# Fitting a nanobody to an AbiEi family antitoxin

The surface this nanobody covers combines an exposed strand, neighboring helices rich in acidic residues, and a loop bearing arginines. It belongs to a type IV toxin-antitoxin system AbiEi family antitoxin from Microbacterium. All structures and binding effects described here are computed, not measured in a laboratory.

Target sequence: MADIELMRFIERAPLRTVRWEDVAAHVPNAARTLARLADMGALTRIARGVYIAPPEGADGRTWKPPLEAAALALGTARYGQRRVVLAGIGAARHWGAIPRALANTTLAVAVRGRQPVTLETGGTVTFVHRNLEQLDATLEPTVLGEALVATPAQTIFDLTRRHNGVIPERDTDEAVRNLMSRITKEELADIALRAQRVPAAVTRILNQRALDG

Starting nanobody: EVQLVESGGGLVQPGGSLTLSCAASGFTISTLVVAWYRQAPGKKRELVAGIFDDGSTSYMDSVKGRFTISRDNAKNSVYLQMNSLRAEDTAVYYCATNLNPRRVSVLLSAMDLWGQGTLVTVSS

Predicted structure:
């Protein structure tokens, strides 16, 4: 497979992202070939053996994906399309609830015990085991393509239920406040009904008289 | 004209079995999340089972191991096989979906198209 054909293959891959293993069936010395293409600026390496084809016109040596898009790209390359959901503070960032870049983001995945990954492009991806079929999610655009993101209501519930100590409470509180205008009581109540425990903050939100205005 | 039509409900003894069908017309269900809900008298409508576009499934705890959701794309239909039925399974059963394939959720509030329901009565 010539370099042009390989670049088309990568550009058509989910989120424009491949692992060297995905390429090994198409070219000899896949790891060396991908590294060479990255050195030439045709690809961006985000982790060992994981490469993104940058958006049209970008130089892979200087362009950096947003942390949330890079996390989705890594997770999709590892676990497959539809097997990752941008969640927690990462979803809050996607929805504009935090107007600044963060050092950490969160992916929900169906597998257990995955260690955080520090990306070569910067930032840390934390994996959280979830039953993905029980998350409220939607397909959302990113600079790399479409990916699953927890809805604003699911994000509020997740941020109020779980603190892993990595994200400052100030940031999660800000995110929750800023997401409030994007939800309905019905959405949040439905999520709460499926949970074993409902955070006091969620109960307070559900009891507000004029949540939607 | 889009619609979902449930069938297969009826009267059955405890321990018995029923198969519910949900036929879609006017749209294709193969790329959508489809779920079964039930509503017993005086109770809120609750999720029973869901099937996702990738074929994965979700069940409420009380029906796991007794109920099976499946999809037949050739017939544009979803089924709920209900075994080991109990009196507490008595309810009107509804199938539902969201016509937007981008919504990947089994939440009640996520559903924008509902069938009319089919009654299941489990009684001796």
């Amino acid at each position: 497979m010539a370099d042009i054909e390989l670049m088309r293959f990568i550009e058509r891959a989910p989120l424009r992202t491949v692992r060297w293993e995905d390429v090994a069936a198409h070219v000899p010395n896949a790891a060396r070939t991908l590294a060479r293409l990255a050195d030439m600026g045709a690809l961006t390496r985000i982790a060992r053996g994981v490469y993104i084809a940058p958006p049209e016109g970008a130089d892979g040596r200087t362009w950096k994906p947003p942390l949330e898009a890079a996390a989705l790209a890594l997770g999709t390359a590892r676990y497959g399309q539809r097997r990752v959901v941008l969640a927690g503070i990462g979803a809050a960032r996607h929805w504009g609830a935090i107007p600044r870049a963060l050092a950490n983001t969160t992916l929900a995945v169906a597998v257990r015990g995955r260690q955080p990954v520090t990306l070569e492009t910067g930032g840390t991806v934390t994996f959280v085991h979830r039953n993905l079929e029980q998350l409220d999610a939607t397909l959302e655009p990113t600079v790399l393509g479409e990916a699953l993101v927890a809805t604003p209501a699911q994000t509020i519930f997740d941020l109020t239920r779980r603190h892993n100590g990595v994200i400052p409470e100030r940031d999660t509180d800000e995110a929750v406040r800023n997401l409030m205008s994007r939800i309905t009581k019905e959405e949040l109540a439905d999520i709460a009904l499926r949970a074993q425990r409902v955070p006091a903050a969620v109960t307070r939100i559900l009891n507000q008289r004029a949540l939607d205005g | 004209e889009v619609q979902l039509v449930e069938s297969g409900g009826g009267l059955v003894q405890p321990g018995g079995s029923l198969t519910l069908s949900c036929a879609a017309s006017g749209f294709t269900i193969s790329t959508l999340v489809v779920a079964w809900y039930r509503q017993a008298p005086g109770k809120k409508r609750e999720l029973v089972a869901g099937i996702f576009d990738d074929g994965s499934t979700s069940y409420m705890d009380s029906v796991k191991g007794r109920f099976t959701i499946s999809r037949d794309n050739a017939k544009n239909s979803v089924y709920l096989q209900m075994n080991s039925l109990r009196a507490e399974d008595t309810a009107v059963y509804y199938c539902a979906t969201n016509l937007n394939p981008r919504r990947v959720s089994v939440l009640l509030s996520a559903m924008d198209l509902w069938g009319q329901g089919t009654l299941v009565t489990v009684s001796s």

Residues are numbered sequentially along each chain, not by an antibody scheme. Each candidate mutates the working design, the best nanobody so far, and is compared with it.

## 1. L107K

In the binder's CDR3 loop, L107 rests against target D136, D190, I191 and R194. What happens with lysine there?

Result: Predicted affinity is far lower, and no reliable pose emerges. A positive charge may be costly beside target I191 and R194, despite the nearby acids.

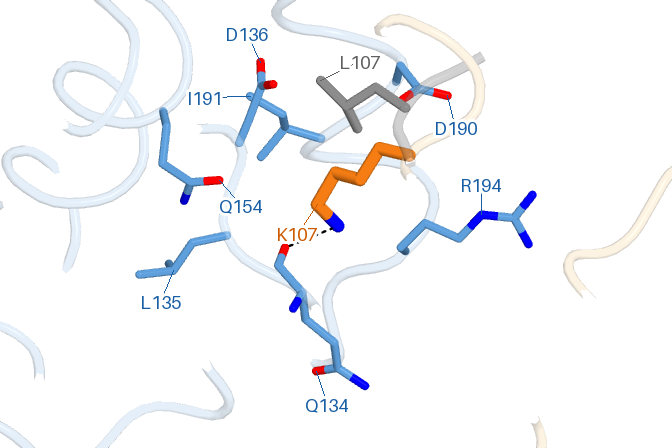
L107K, with the old side chain gray, the new one orange, and target residues including D136, I191 and R194 blue. The close-ups each come from a single predicted structure, whose polar contacts are dashed; some don't hold up in repeat predictions, and the text doesn't count them.

## 2. R102L

Binder R102 hydrogen-bonds to target T138 and L139, lies against L139 and forms a salt bridge with E146. Can leucine take its place?

Result: The candidate is predicted to bind far worse and cannot be placed with confidence. Leucine is uncharged, so the loss of arginine's polar contacts is a likely cause.

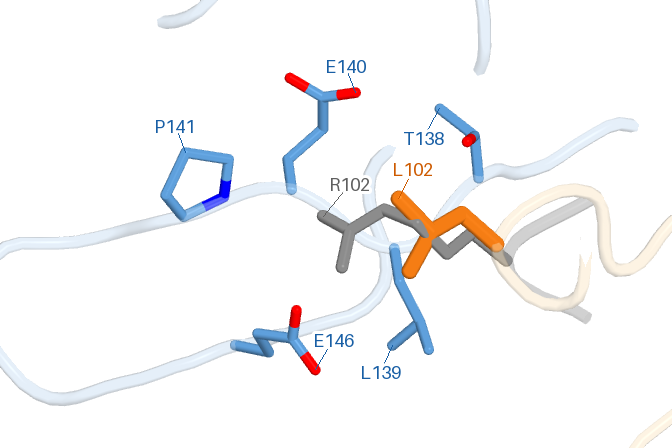
R102L beside target T138, L139 and E146.

## 3. V106L/L107R

Binder V106 only grazes target E133 and R194, while L107 sits against D136 and the helix carrying D190. How do leucine and arginine fare?

Result: The pair is expected to hurt greatly. The pose shifts, with binder L106 meeting target E133 and binder S105 losing its hydrogen bond to target D136. The new arginine pairs with target D190 but approaches R194, so repulsion may contribute.

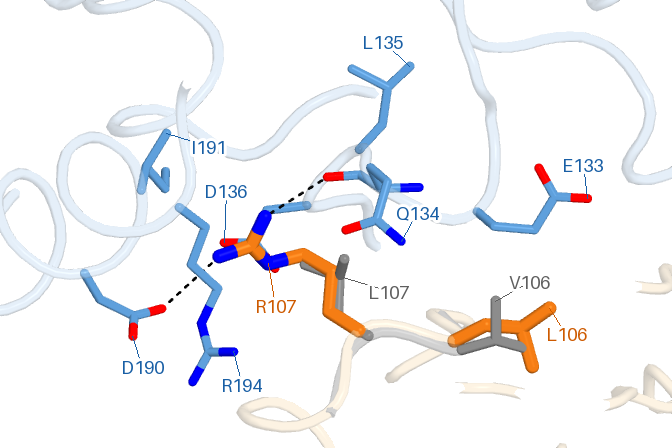
V106L/L107R near target E133, D190 and R194, with the old binder laid onto the new pose.

## 4. N98T/S109Y

Binder N98 has no lasting target contact, whereas S109 touches target E186 and E187 and hydrogen-bonds to D190. What do threonine and tyrosine do here?

Result: Predicted affinity is lower. Tyrosine leans on target D190 without serine's hydrogen bonds, although the backbone of binder L108 gains one. That exchange may be unfavorable, but N98T could also matter.

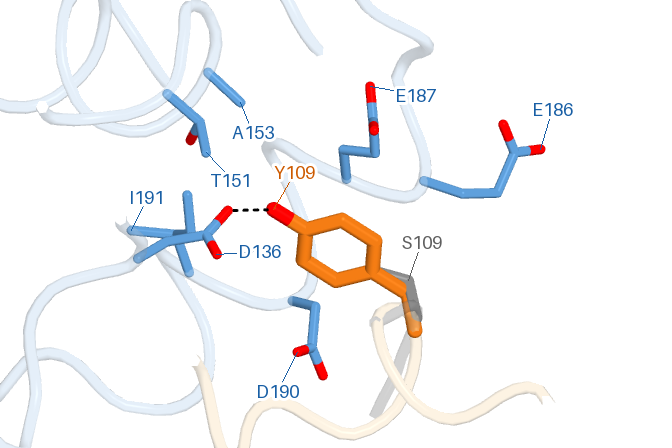
S109Y beside target E186, E187 and D190.

## 5. L107W/S109R

Binder L107 and S109 both contact target D190 and its helix. How does that surface take tryptophan and arginine?

Result: This candidate is predicted to bind much worse. Tryptophan lacks leucine's contact with target I191, and arginine trades serine's hydrogen bonds for a salt bridge to D190. Either loss could be responsible.

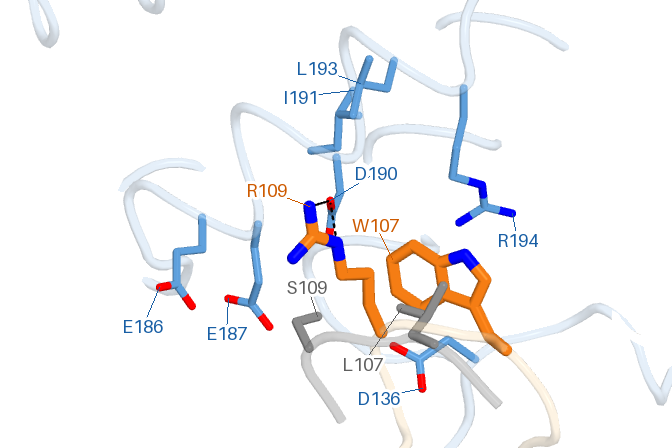
L107W/S109R among target D136, D190, I191 and R194.

## 6. S105K

Binder S105 touches target D136 and hydrogen-bonds to it. Does lysine suit this acidic neighbor?

Result: The mutation is expected to hurt badly, leaving no dependable pose. The site may need a short side chain more than an opposite charge.

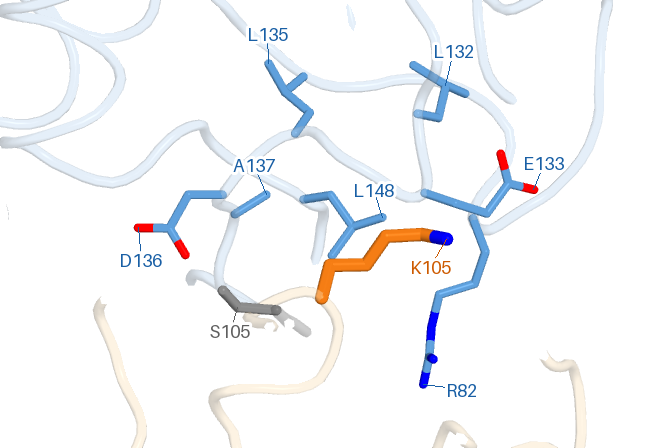
S105K near target L135, D136 and A137.

## 7. D53S

In the binder's CDR2 loop, D53 forms a salt bridge with target R82. What changes with neutral serine?

Result: Predicted affinity is much lower. Serine still hydrogen-bonds to target R82, which suggests that the charge pairing itself matters.

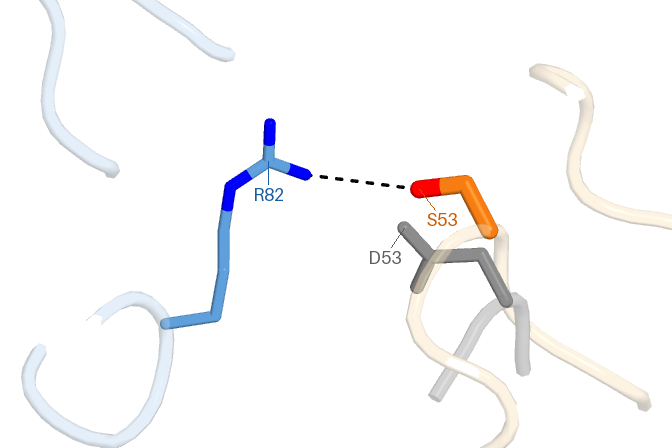
D53S beside target R82.

## 8. L108P

Binder L108 makes only glancing contact with target D190. What does proline do at this point in CDR3?

Result: The candidate is predicted to bind better and becomes the working design. Proline settles against target D190, while binder S56 loses its packing against target E133. The proline ring may steady the loop in its bound shape.

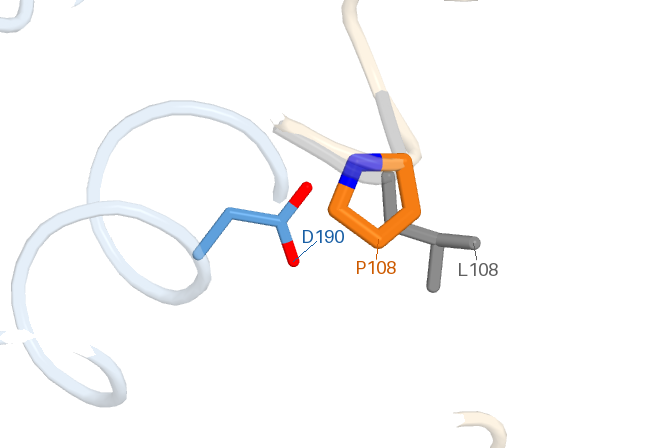
L108P beside target D190.

## 9. P108R/S109Y

Binder P108 now rests on target D190, to which binder S109 hydrogen-bonds. How do arginine and tyrosine compare?

Result: Together they are expected to hurt greatly. Arginine scarcely reaches target D190, tyrosine hydrogen-bonds to D136 instead of D190, and binder R103 loses a salt bridge to target E187. A looser hold on the helix is a plausible cause.

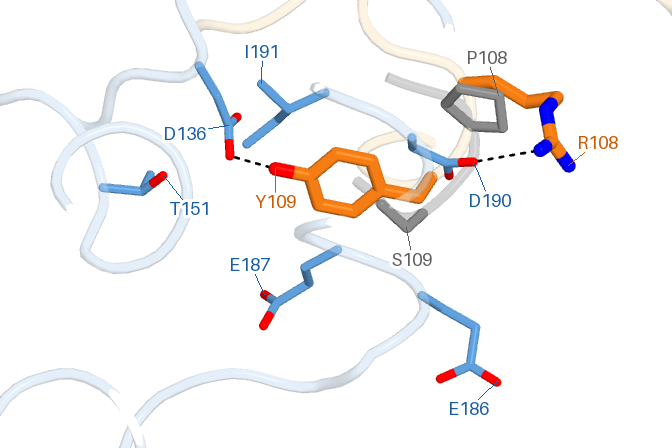
P108R/S109Y near target D136, E187 and D190.

## 10. V104Y/S105Y

Binder V104 pairs backbone to backbone with target A137 and touches L148, while binder S105 bonds to target D136. What if both become tyrosine?

Result: Predicted affinity is far lower, and the pose is uncertain. One or both rings may crowd the loop away from the target strand.

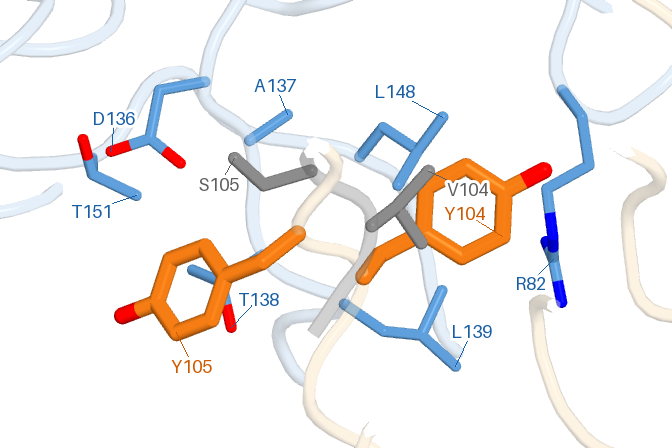
V104Y/S105Y beside target D136, A137 and L148.

## 11. S58N/S109R

In the working design, binder S58 touches target E133, and binder S109 meets target E186, E187 and D190. Do asparagine and arginine suit these acids?

Result: The pair is predicted to bind far worse, with no trustworthy pose to explain why. S109R also appears in candidate 5, which casts suspicion on it without isolating it.

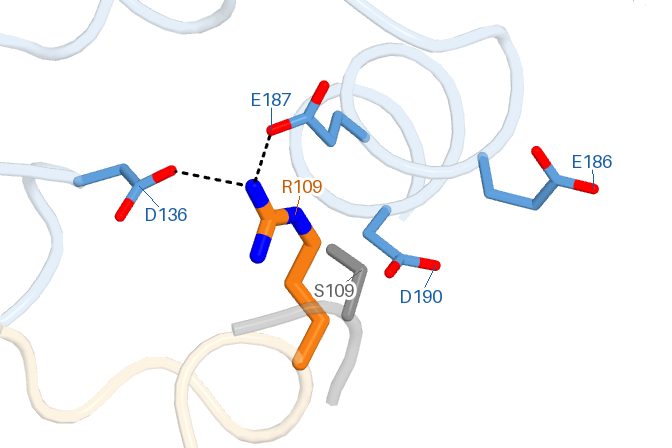
S109R near target E186, E187 and D190.

## 12. S105D

Binder S105 still hydrogen-bonds to target D136. How does aspartate, also short and polar, fare?

Result: It is expected to hurt severely, and no clear pose results. Repulsion from target D136 is plausible, though lysine's outcome suggests that the site favors a small, neutral residue.

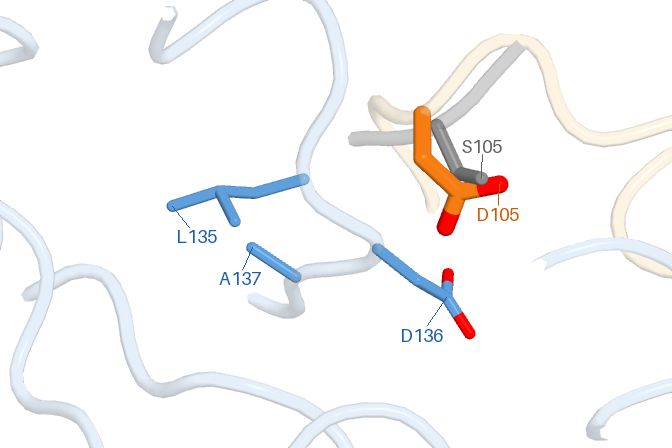
S105D near target L135, D136 and A137, with the variant laid onto the earlier design's pose.

## 13. L107G

Binder L107 lies among target D136, D190, I191 and R194. What happens without its side chain?

Result: Predicted affinity is much lower, and the binder's placement is unresolved. Glycine probably leaves a gap and loosens the loop.

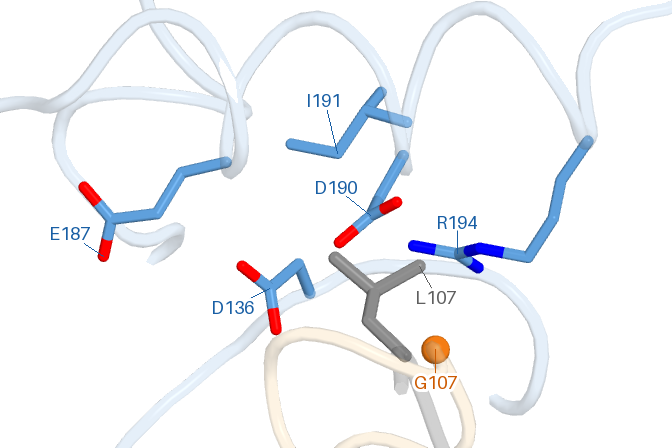
L107G among target D136, D190, I191 and R194.

## 14. L107R

The contacts of binder L107 include the target acids D136 and D190. How does arginine do when binder V106 is left alone?

Result: The candidate is predicted to bind far worse and has no convincing pose. As with lysine, positive charge seems poorly suited to a place beside target R194.

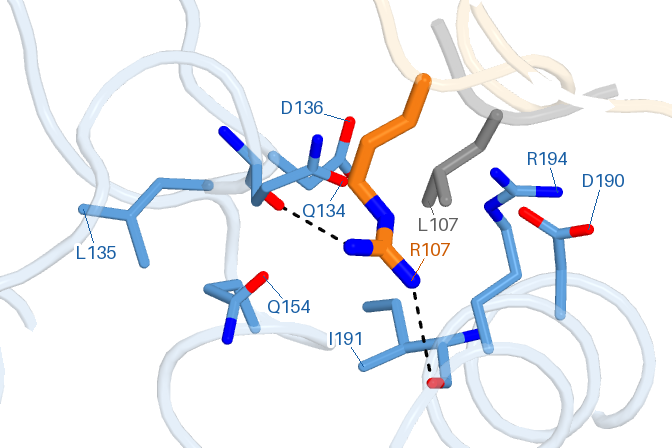
L107R near target D136, D190 and R194.

## 15. S58N/S105R

Binder S58 touches target E133, and binder S105 bonds to target D136. What follows from asparagine and arginine here?

Result: The combination is expected to hurt greatly, and its contacts cannot be read reliably. Crowding at binder position 105 would fit the earlier candidates, but S58N may contribute.

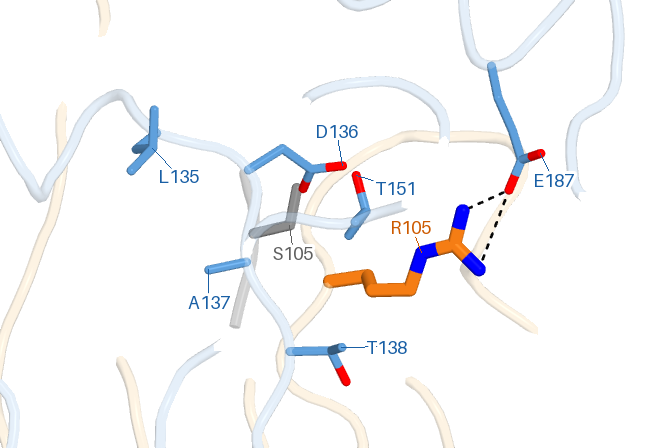
S105R near target D136, A137 and T138.

## 16. L107Y

Binder L107 spans the space from target D136 to D190, I191 and R194. How does tyrosine compare?

Result: Predicted affinity is higher, and L107Y joins L108P in the working design. Tyrosine keeps leucine's contacts, touches target Q134 and hydrogen-bonds to its backbone, while binder S56 regains its hold on target E133. An uncharged ring with a polar tip seems to suit this partly polar site.

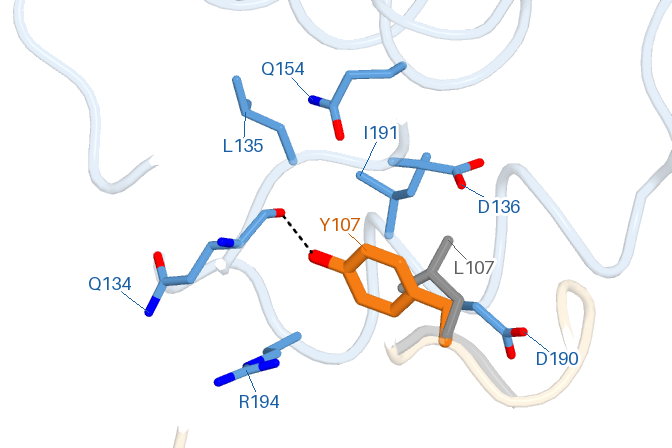
L107Y among target Q134, D136, I191 and R194.

## 17. D54T/V106T

Binder D54 forms a salt bridge with target R83, while binder V106 just brushes target E133 and R194. What does threonine at both positions do?

Result: The pair is expected to help, and both mutations are kept. Binder T54 gives up the salt bridge and rests against target R82, while binder T106 hydrogen-bonds to target R194 through backbone and side chain. Binder Y107 loses some contact with target Q134. The new bonds may outweigh the losses, but neither mutation can be credited alone.

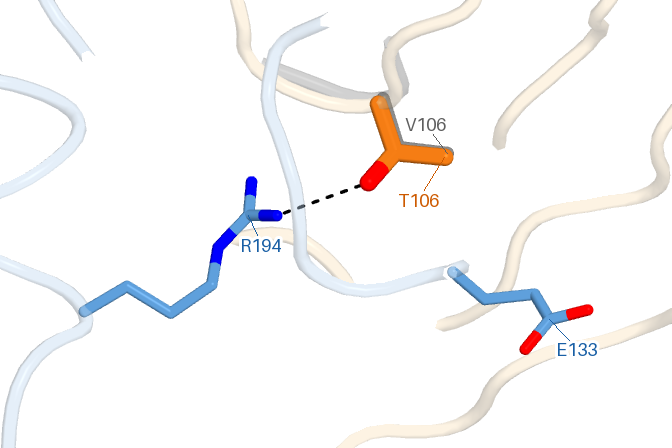
V106T beside target E133 and R194.

## 18. R103Y

Binder R103 forms salt bridges with target D136 and E187. Can tyrosine stand in?

Result: The candidate is predicted to bind worse and is set aside. Tyrosine lies against target T138, and binder R102 loses its backbone hydrogen bond to that residue. The missing salt bridges probably contribute.

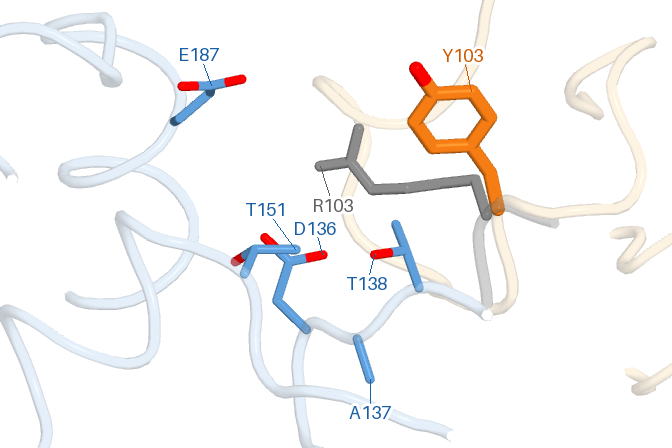
R103Y near target D136, T138 and E187.

## What this target wants from a binder

The best design overall carries D54T/V106T/L107Y/L108P. It is predicted to bind far better than the start, with a confidently modelled interface.

Final nanobody: EVQLVESGGGLVQPGGSLTLSCAASGFTISTLVVAWYRQAPGKKRELVAGIFDTGSTSYMDSVKGRFTISRDNAKNSVYLQMNSLRAEDTAVYYCATNLNPRRVSTYPSAMDLWGQGTLVTVSS

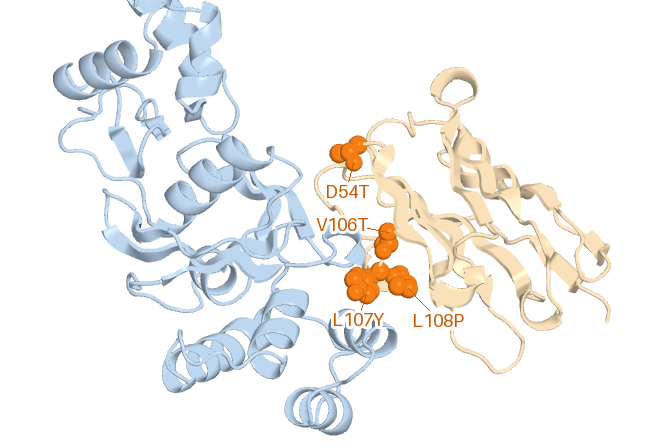
The whole final complex, with the target pale blue, the binder pale orange, and side chains that differ from the start as orange spheres.

The predictions favor an interface carried mainly by CDR3. Binder R102 and V104 pair with the target strand through their backbones, while binder R102 and R103 supply positive charge to target E146, D136 and E187. At binder position 107 they favor an uncharged, space-filling side chain, with tyrosine ahead of leucine, and at 108 they favor proline. Small, hydrogen-bonding serines suit binder positions 105 and 109, although the evidence for 109 comes only from paired mutations.

In CDR2, the predictions favor a negative charge at position 53, facing target R82. Threonines at binder positions 54 and 106 are favored as a pair.

They disfavor removing the charges at binder positions 53, 102 or 103, placing glycine or a positive charge at 107, and putting bulky or charged residues at 105 and probably 109. Although much of this surface is acidic, every candidate that introduces lysine or arginine is predicted to bind far worse.